A surface that mixes exposed aromatic rings with charged and amide side chains asks two things of a binder: to cover the rings, and to offer polar groups partners in place of the water they lose. A DUF433 domain-containing protein from an Actinomycetes bacterium posed this problem to a helical minibinder of 85 residues. Every structure and binding effect described here was computed, not measured.

Target sequence: MSRTDLQHRSFRLSKALLERLRRHATTRQSSQTLLVERYIAEGIAMDTYPLILFRDSPVGRRATLEGTRLDVAQVVETIHNEGGSIEGAAAYLSLTPVQVRACVRYFADHRDEVVDYTKRVGAENGRLRAAWEREQAVLV

Starting binder: DKKERAFKYVQFMIKLLERALKKGKITEEIKKKVLNLIENLVGNYLVNDSDDDIDEIFEAELDKLAKKYGLEKEYEELKKEKKKQ

Predicted complex (target, then binder):
């Protein structure tokens, strides 16, 4: 894996689409460049990896399994807890093996993204737990 | 609130696992793995500010764990003790 260098490319897009992009970037307090890069990457990913969609969370953007409340990260963690078993994870999560394999395929090509998301969730949960424990200690 | 209820479920799950360990139904290694799974479940629930029913999610998880490790008796005993206060 090499670091991706930024490069310039030019495309002719409709005025209406470009105006919608500009307004959307303003509304989200983001840049048009960041949104375009994300939309292109996610569009290609959804075309490449059936059953994979993307959703926002307070700690970042995440890959999710279509039709479920589960993230790719959660499915991967369950596979690990089941000793690497696709069938074990599927049984535990009430998913089909096809659904579990879809998450495996995405993870295999996007490991750093999924691992980084898992770390961000863990860090935030740790912060919330520490705060709650301090509150409980006052009550003892 | 969601935080308090979620962490109270974690406390309940920890008590269940401690009893299972004491009775030799799980190992320390299994306890650590299950605790990691529970922490990830809680983290995803709270961080994503889920609209899902917390009782439904965590009770389903407790049922799965109890069945997987043969802890149905311990689970029922602990529920009765919590109700009694």

The thing to know about the binder edits F7V and V47S is that they weakened predicted binding. F7, in helix 1, had rested on target L128, R129 and W132, and V47, in helix 2, on target V59, V121 and E124. The variant could not be placed reliably, perhaps because both edits removed nonpolar surface.

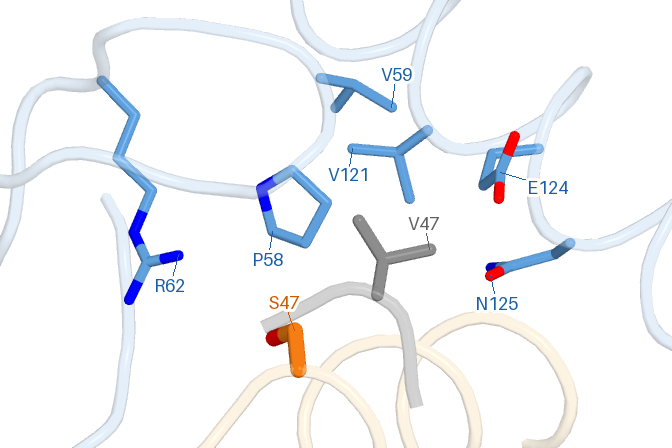
V47S near target V59, V121 and E124, with the old side chain gray, the new orange and target residues blue. Only one of the repeated predictions is pictured each time, with dashes for its possible hydrogen bonds; only those that persist from model to model count as bonds in the text.

With G43N and N48L in helix 2, modelled association seemed to deteriorate, and the pose became uncertain. Leucine could not reproduce the hydrogen bonds from N48 to target R62 and Y117, while asparagine added bulk where G43 had grazed target V121 and N125.

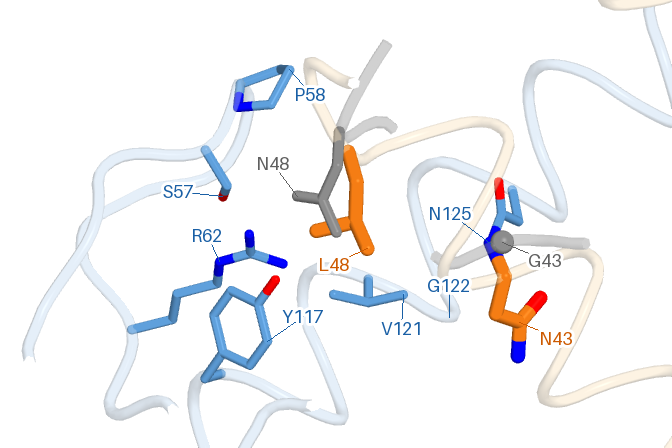
N48L and G43N near target R62, Y117, V121 and N125.

For Q11E and K64Y, the computed verdict was detrimental, with no dependable pose. Q11 had lain against target W132, and K64, in helix 3, had packed against target Y92 and hydrogen-bonded to its backbone. Disturbing either site could have been responsible.

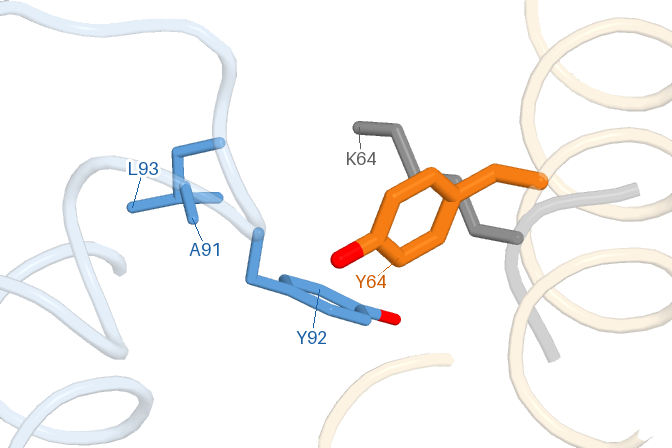
K64Y near target A91, Y92 and L93.

Together, L37T and K64W weakened the predicted interaction. Both original side chains had leaned on target Y92. Shrinking one and enlarging the other may have spoiled the fit around that ring, although the new geometry was unresolved.

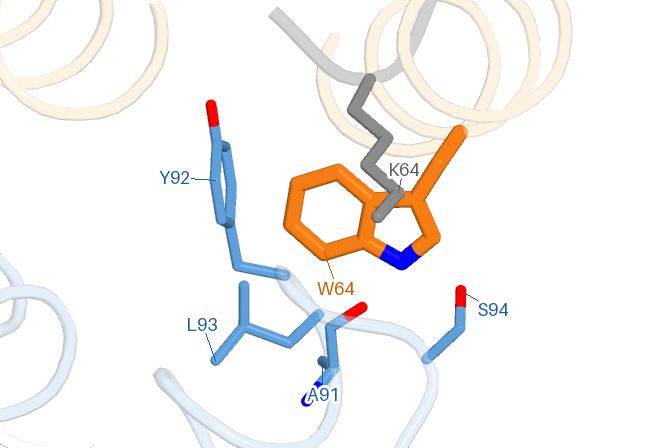
K64W near target Y92, L93 and S94.

With E4I and K68Y, predicted association appeared to decline. E4 had only brushed target W132, whereas K68 had formed a salt bridge with target E82, which neutral tyrosine could not sustain. No trustworthy arrangement emerged.

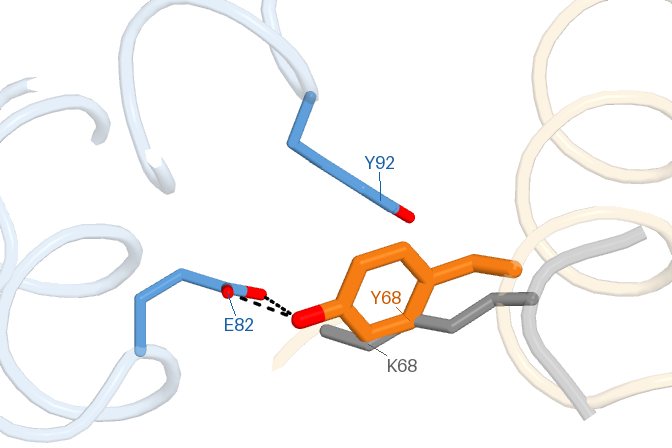
K68Y near target E82 and Y92.

The F7Y and N36L variant was judged inconsequential for predicted binding and was not kept. Y7 preserved the ring's packing and added hydrogen bonds to target N125 and the R129 backbone, while L36 gave up a hydrogen bond to target E77. Gain and loss may have cancelled.

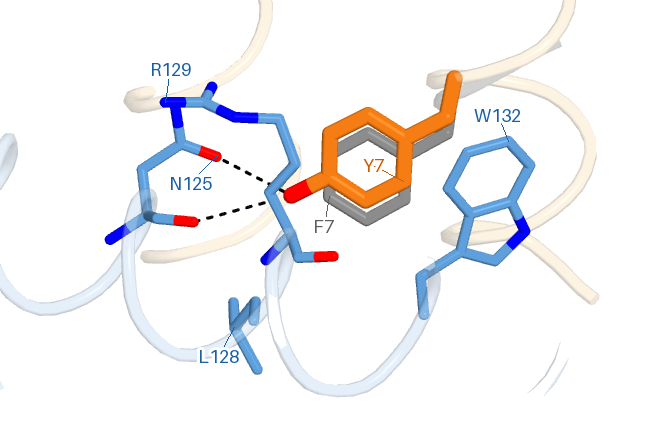
F7Y near target N125, L128, R129 and W132.

The helix 3 edits I57E and K68N weakened the modelled interaction and left the pose in doubt. Asparagine lacked the charge to pair with target E82. I57 had made no steady target contact, so any cost there may have involved the binder's own fold.

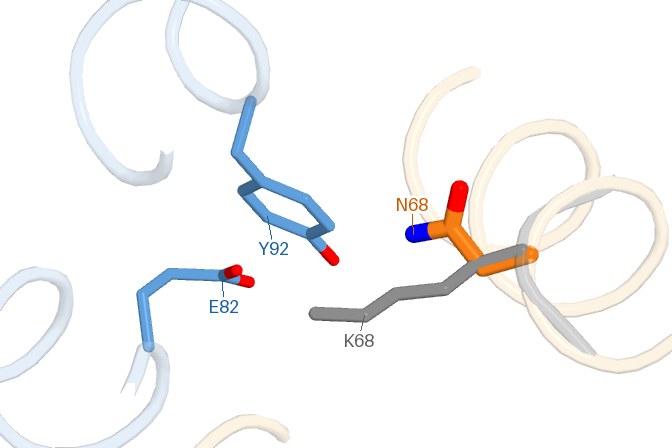
K68N, laid onto the earlier design's pose, near target E82 and Y92.

With K3E and K68F, computed association seemed to worsen, and no convincing complex formed. K3 had touched target W132 and paired with target E135, which glutamate would tend to repel. Phenylalanine also removed the charge facing target E82.

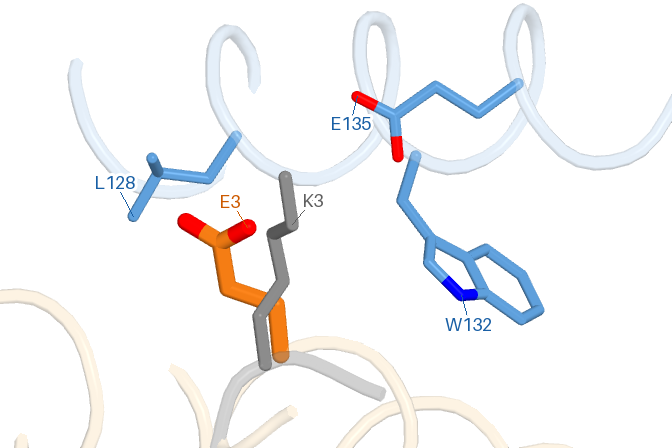
K3E near target L128, W132 and E135.

For F7D and E61W, the prediction was unfavorable and the placement unreliable. Aspartate put a charge where a ring had covered target L128 and W132, plausibly a poor exchange. Bulky tryptophan replaced a glutamate that had both packed against and hydrogen-bonded to target Y92.

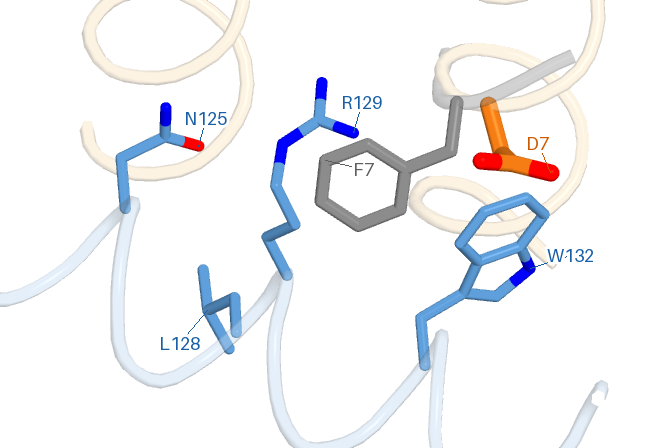
F7D, laid onto the earlier design's pose, near target L128, R129 and W132.

The effect of E39L and E61V was to weaken predicted binding. E39 had hydrogen-bonded to target N125 and paired with target R129, while E61 had engaged target Y92. Hydrocarbon side chains could not supply these polar interactions, and no clear pose showed what replaced them.

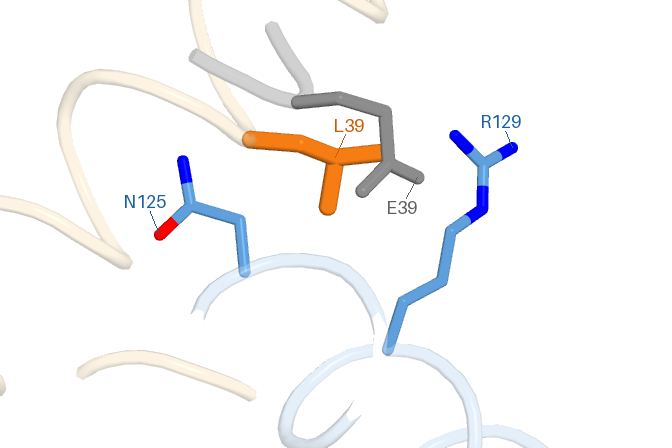
E39L near target N125 and R129.

With K3I and E4D in helix 1, modelled association seemed to improve. I3 stayed against target W132 despite losing the salt bridge to target E135, and the shorter D4 hydrogen-bonded to target W132 and Q136. Binder F7 also reached target N125. A closer fit around the indole may have outweighed the lost charge pair, and this became the best design so far.

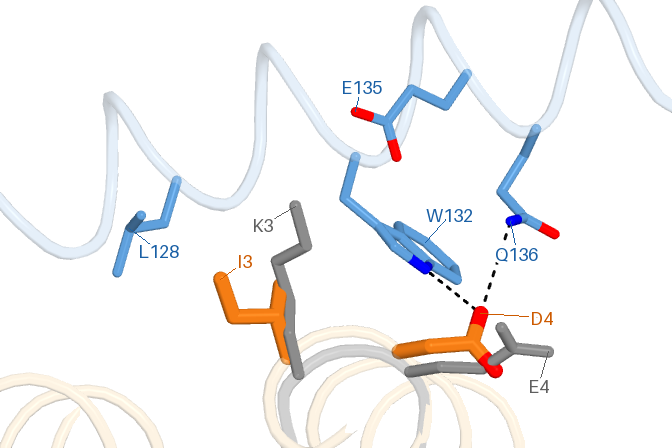
K3I and E4D near target W132, E135 and Q136.

Adding G43F and L65I was predicted to make little difference, and neither was retained. F43 spread across target S57, P58, V59, V121, E124 and N125, but I65 drew back from target Y92. Binder I3, F7 and L46 also lost packing on target W132, N125 and L128, respectively, suggesting that contact had merely been redistributed.

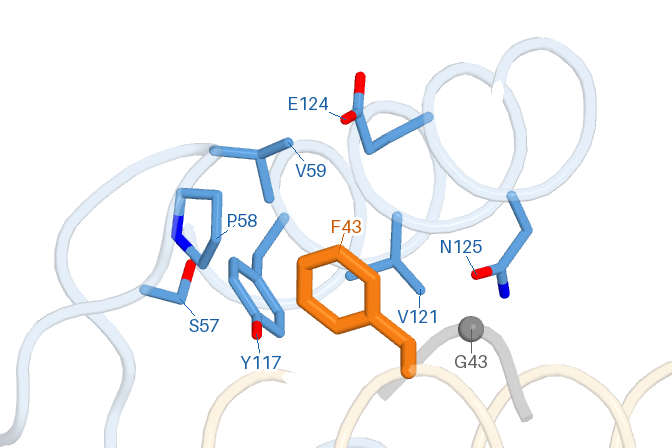
G43F near target P58, V59, V121 and N125.

The pair N44S and N48Q left the predicted interaction essentially alone and was set aside. Serine still met target Q74, and glutamine settled against target R62, which N48 only skimmed in the best design so far. These modest polar exchanges appeared to be tolerated.

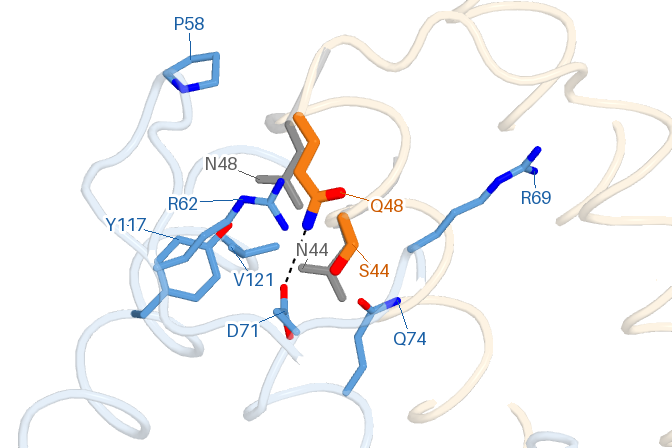
N48Q and N44S near target R62, Q74 and Y117.

With N36L and K64N, predicted association seemed to deteriorate. L36 lost the hydrogen bond to target E77, the shorter N64 scarcely reached target Y92, and binder F7 slipped off target N125. N36L had earlier appeared in a neutral variant, which cast suspicion on K64N, although F7Y might have masked a cost there.

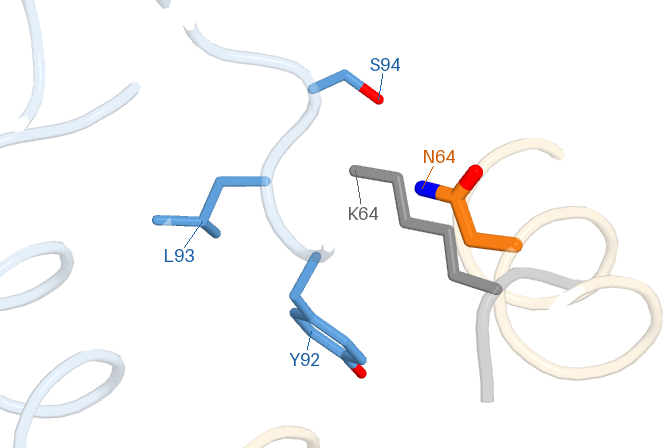
K64N near target Y92, L93 and S94.

For I57Y and K64E, the computed verdict was strongly detrimental, with no credible pose. Glutamate could not donate lysine's hydrogen bond to the backbone of target Y92. I57 had no lasting target partner, so contacts did not explain any contribution from its replacement.

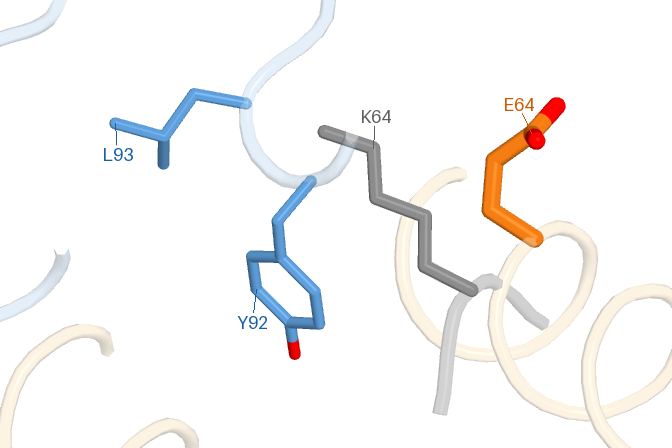
K64E near target Y92 and L93.

The combination of F7S and L37F greatly weakened predicted binding and left the binder without a settled position. Serine removed the ring lying on target N125, L128, R129 and W132, while phenylalanine may have crowded target E77 and N81, where L37 then rested.

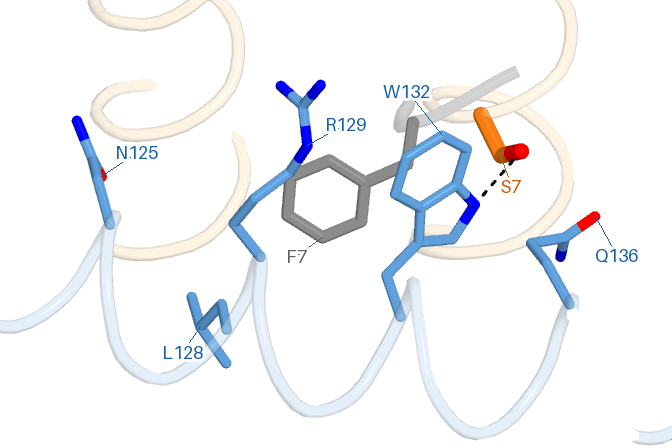
F7S near target N125, L128, R129 and W132.

With Q11D and E39D, computed association appeared to improve. Binder position 11, previously against target W132, now formed a salt bridge with target R129, while D39 relinquished its own bridge to that arginine. Binder K33 and L37 gained packing on target N81 and T78, respectively, although F7 lost target N125. The arginine may have been better served from helix 1, and both edits joined the best design so far.

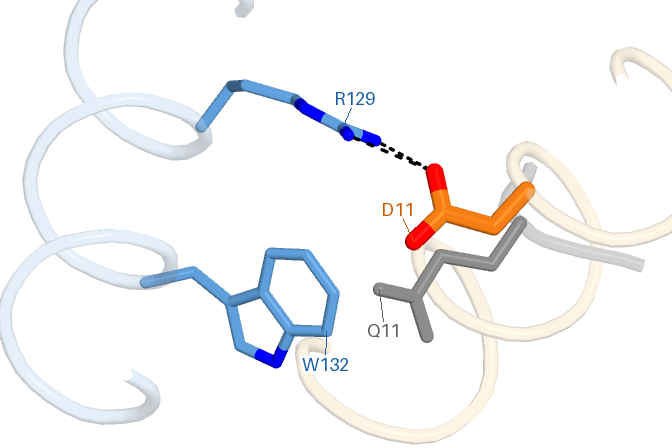
Q11D near target R129 and W132.

For L37Q and V42S in helix 2, the predicted verdict was beneficial, and both were kept. L37 had touched target T78, N81 and Y92; glutamine retained only N81. S42 hydrogen-bonded to target N125, which valine had hardly reached. Further hydrogen bonds joined binder K33 to the target N81 backbone, binder N36 to target E77, and the binder G43 backbone to target N125, although binder N48 lost its bond to target R62. Better polar pairing plausibly explained the gain.

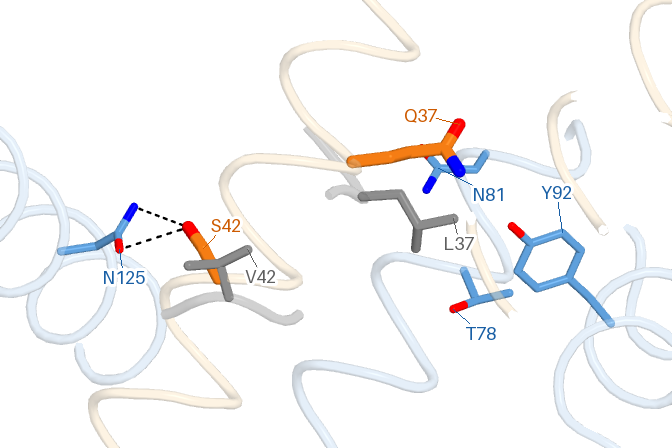
L37Q and V42S near target T78, N81, Y92 and N125.

The best design overall carried K3I, E4D, Q11D, L37Q, E39D and V42S. It was predicted to bind far better than the start, with a confidently modelled interface.

Final binder: DKIDRAFKYVDFMIKLLERALKKGKITEEIKKKVLNQIDNLSGNYLVNDSDDDIDEIFEAELDKLAKKYGLEKEYEELKKEKKKQ

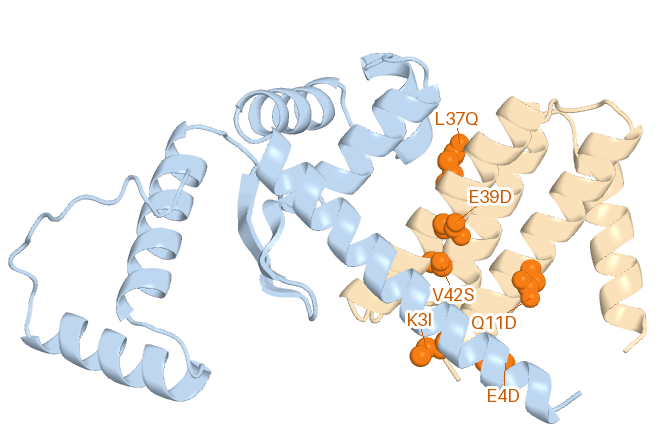
The whole final complex, with the target pale blue, the binder pale orange and side chains that differ from the start as orange spheres.

The predictions favored nonpolar cover bordered by polar partners. In binder helix 1, that meant I3 and an aromatic residue at position 7 against target W132, with short acids at 4 and 11 serving target W132, Q136 and R129. In helix 2, it meant S42 facing target N125, and K33, N36, Q37 and N40 along target E77 and N81, while binder L46 and V47 covered target L128, V59 and V121. In helix 3, E61 and K64 held target Y92, and K68 paired with target E82.

Because edits came in pairs, individual contributions remained inferences. Within that limit, the predictions argued against small or charged side chains at binder position 7, hydrophobic replacements for E61, and giving up the lysines at 64 and 68.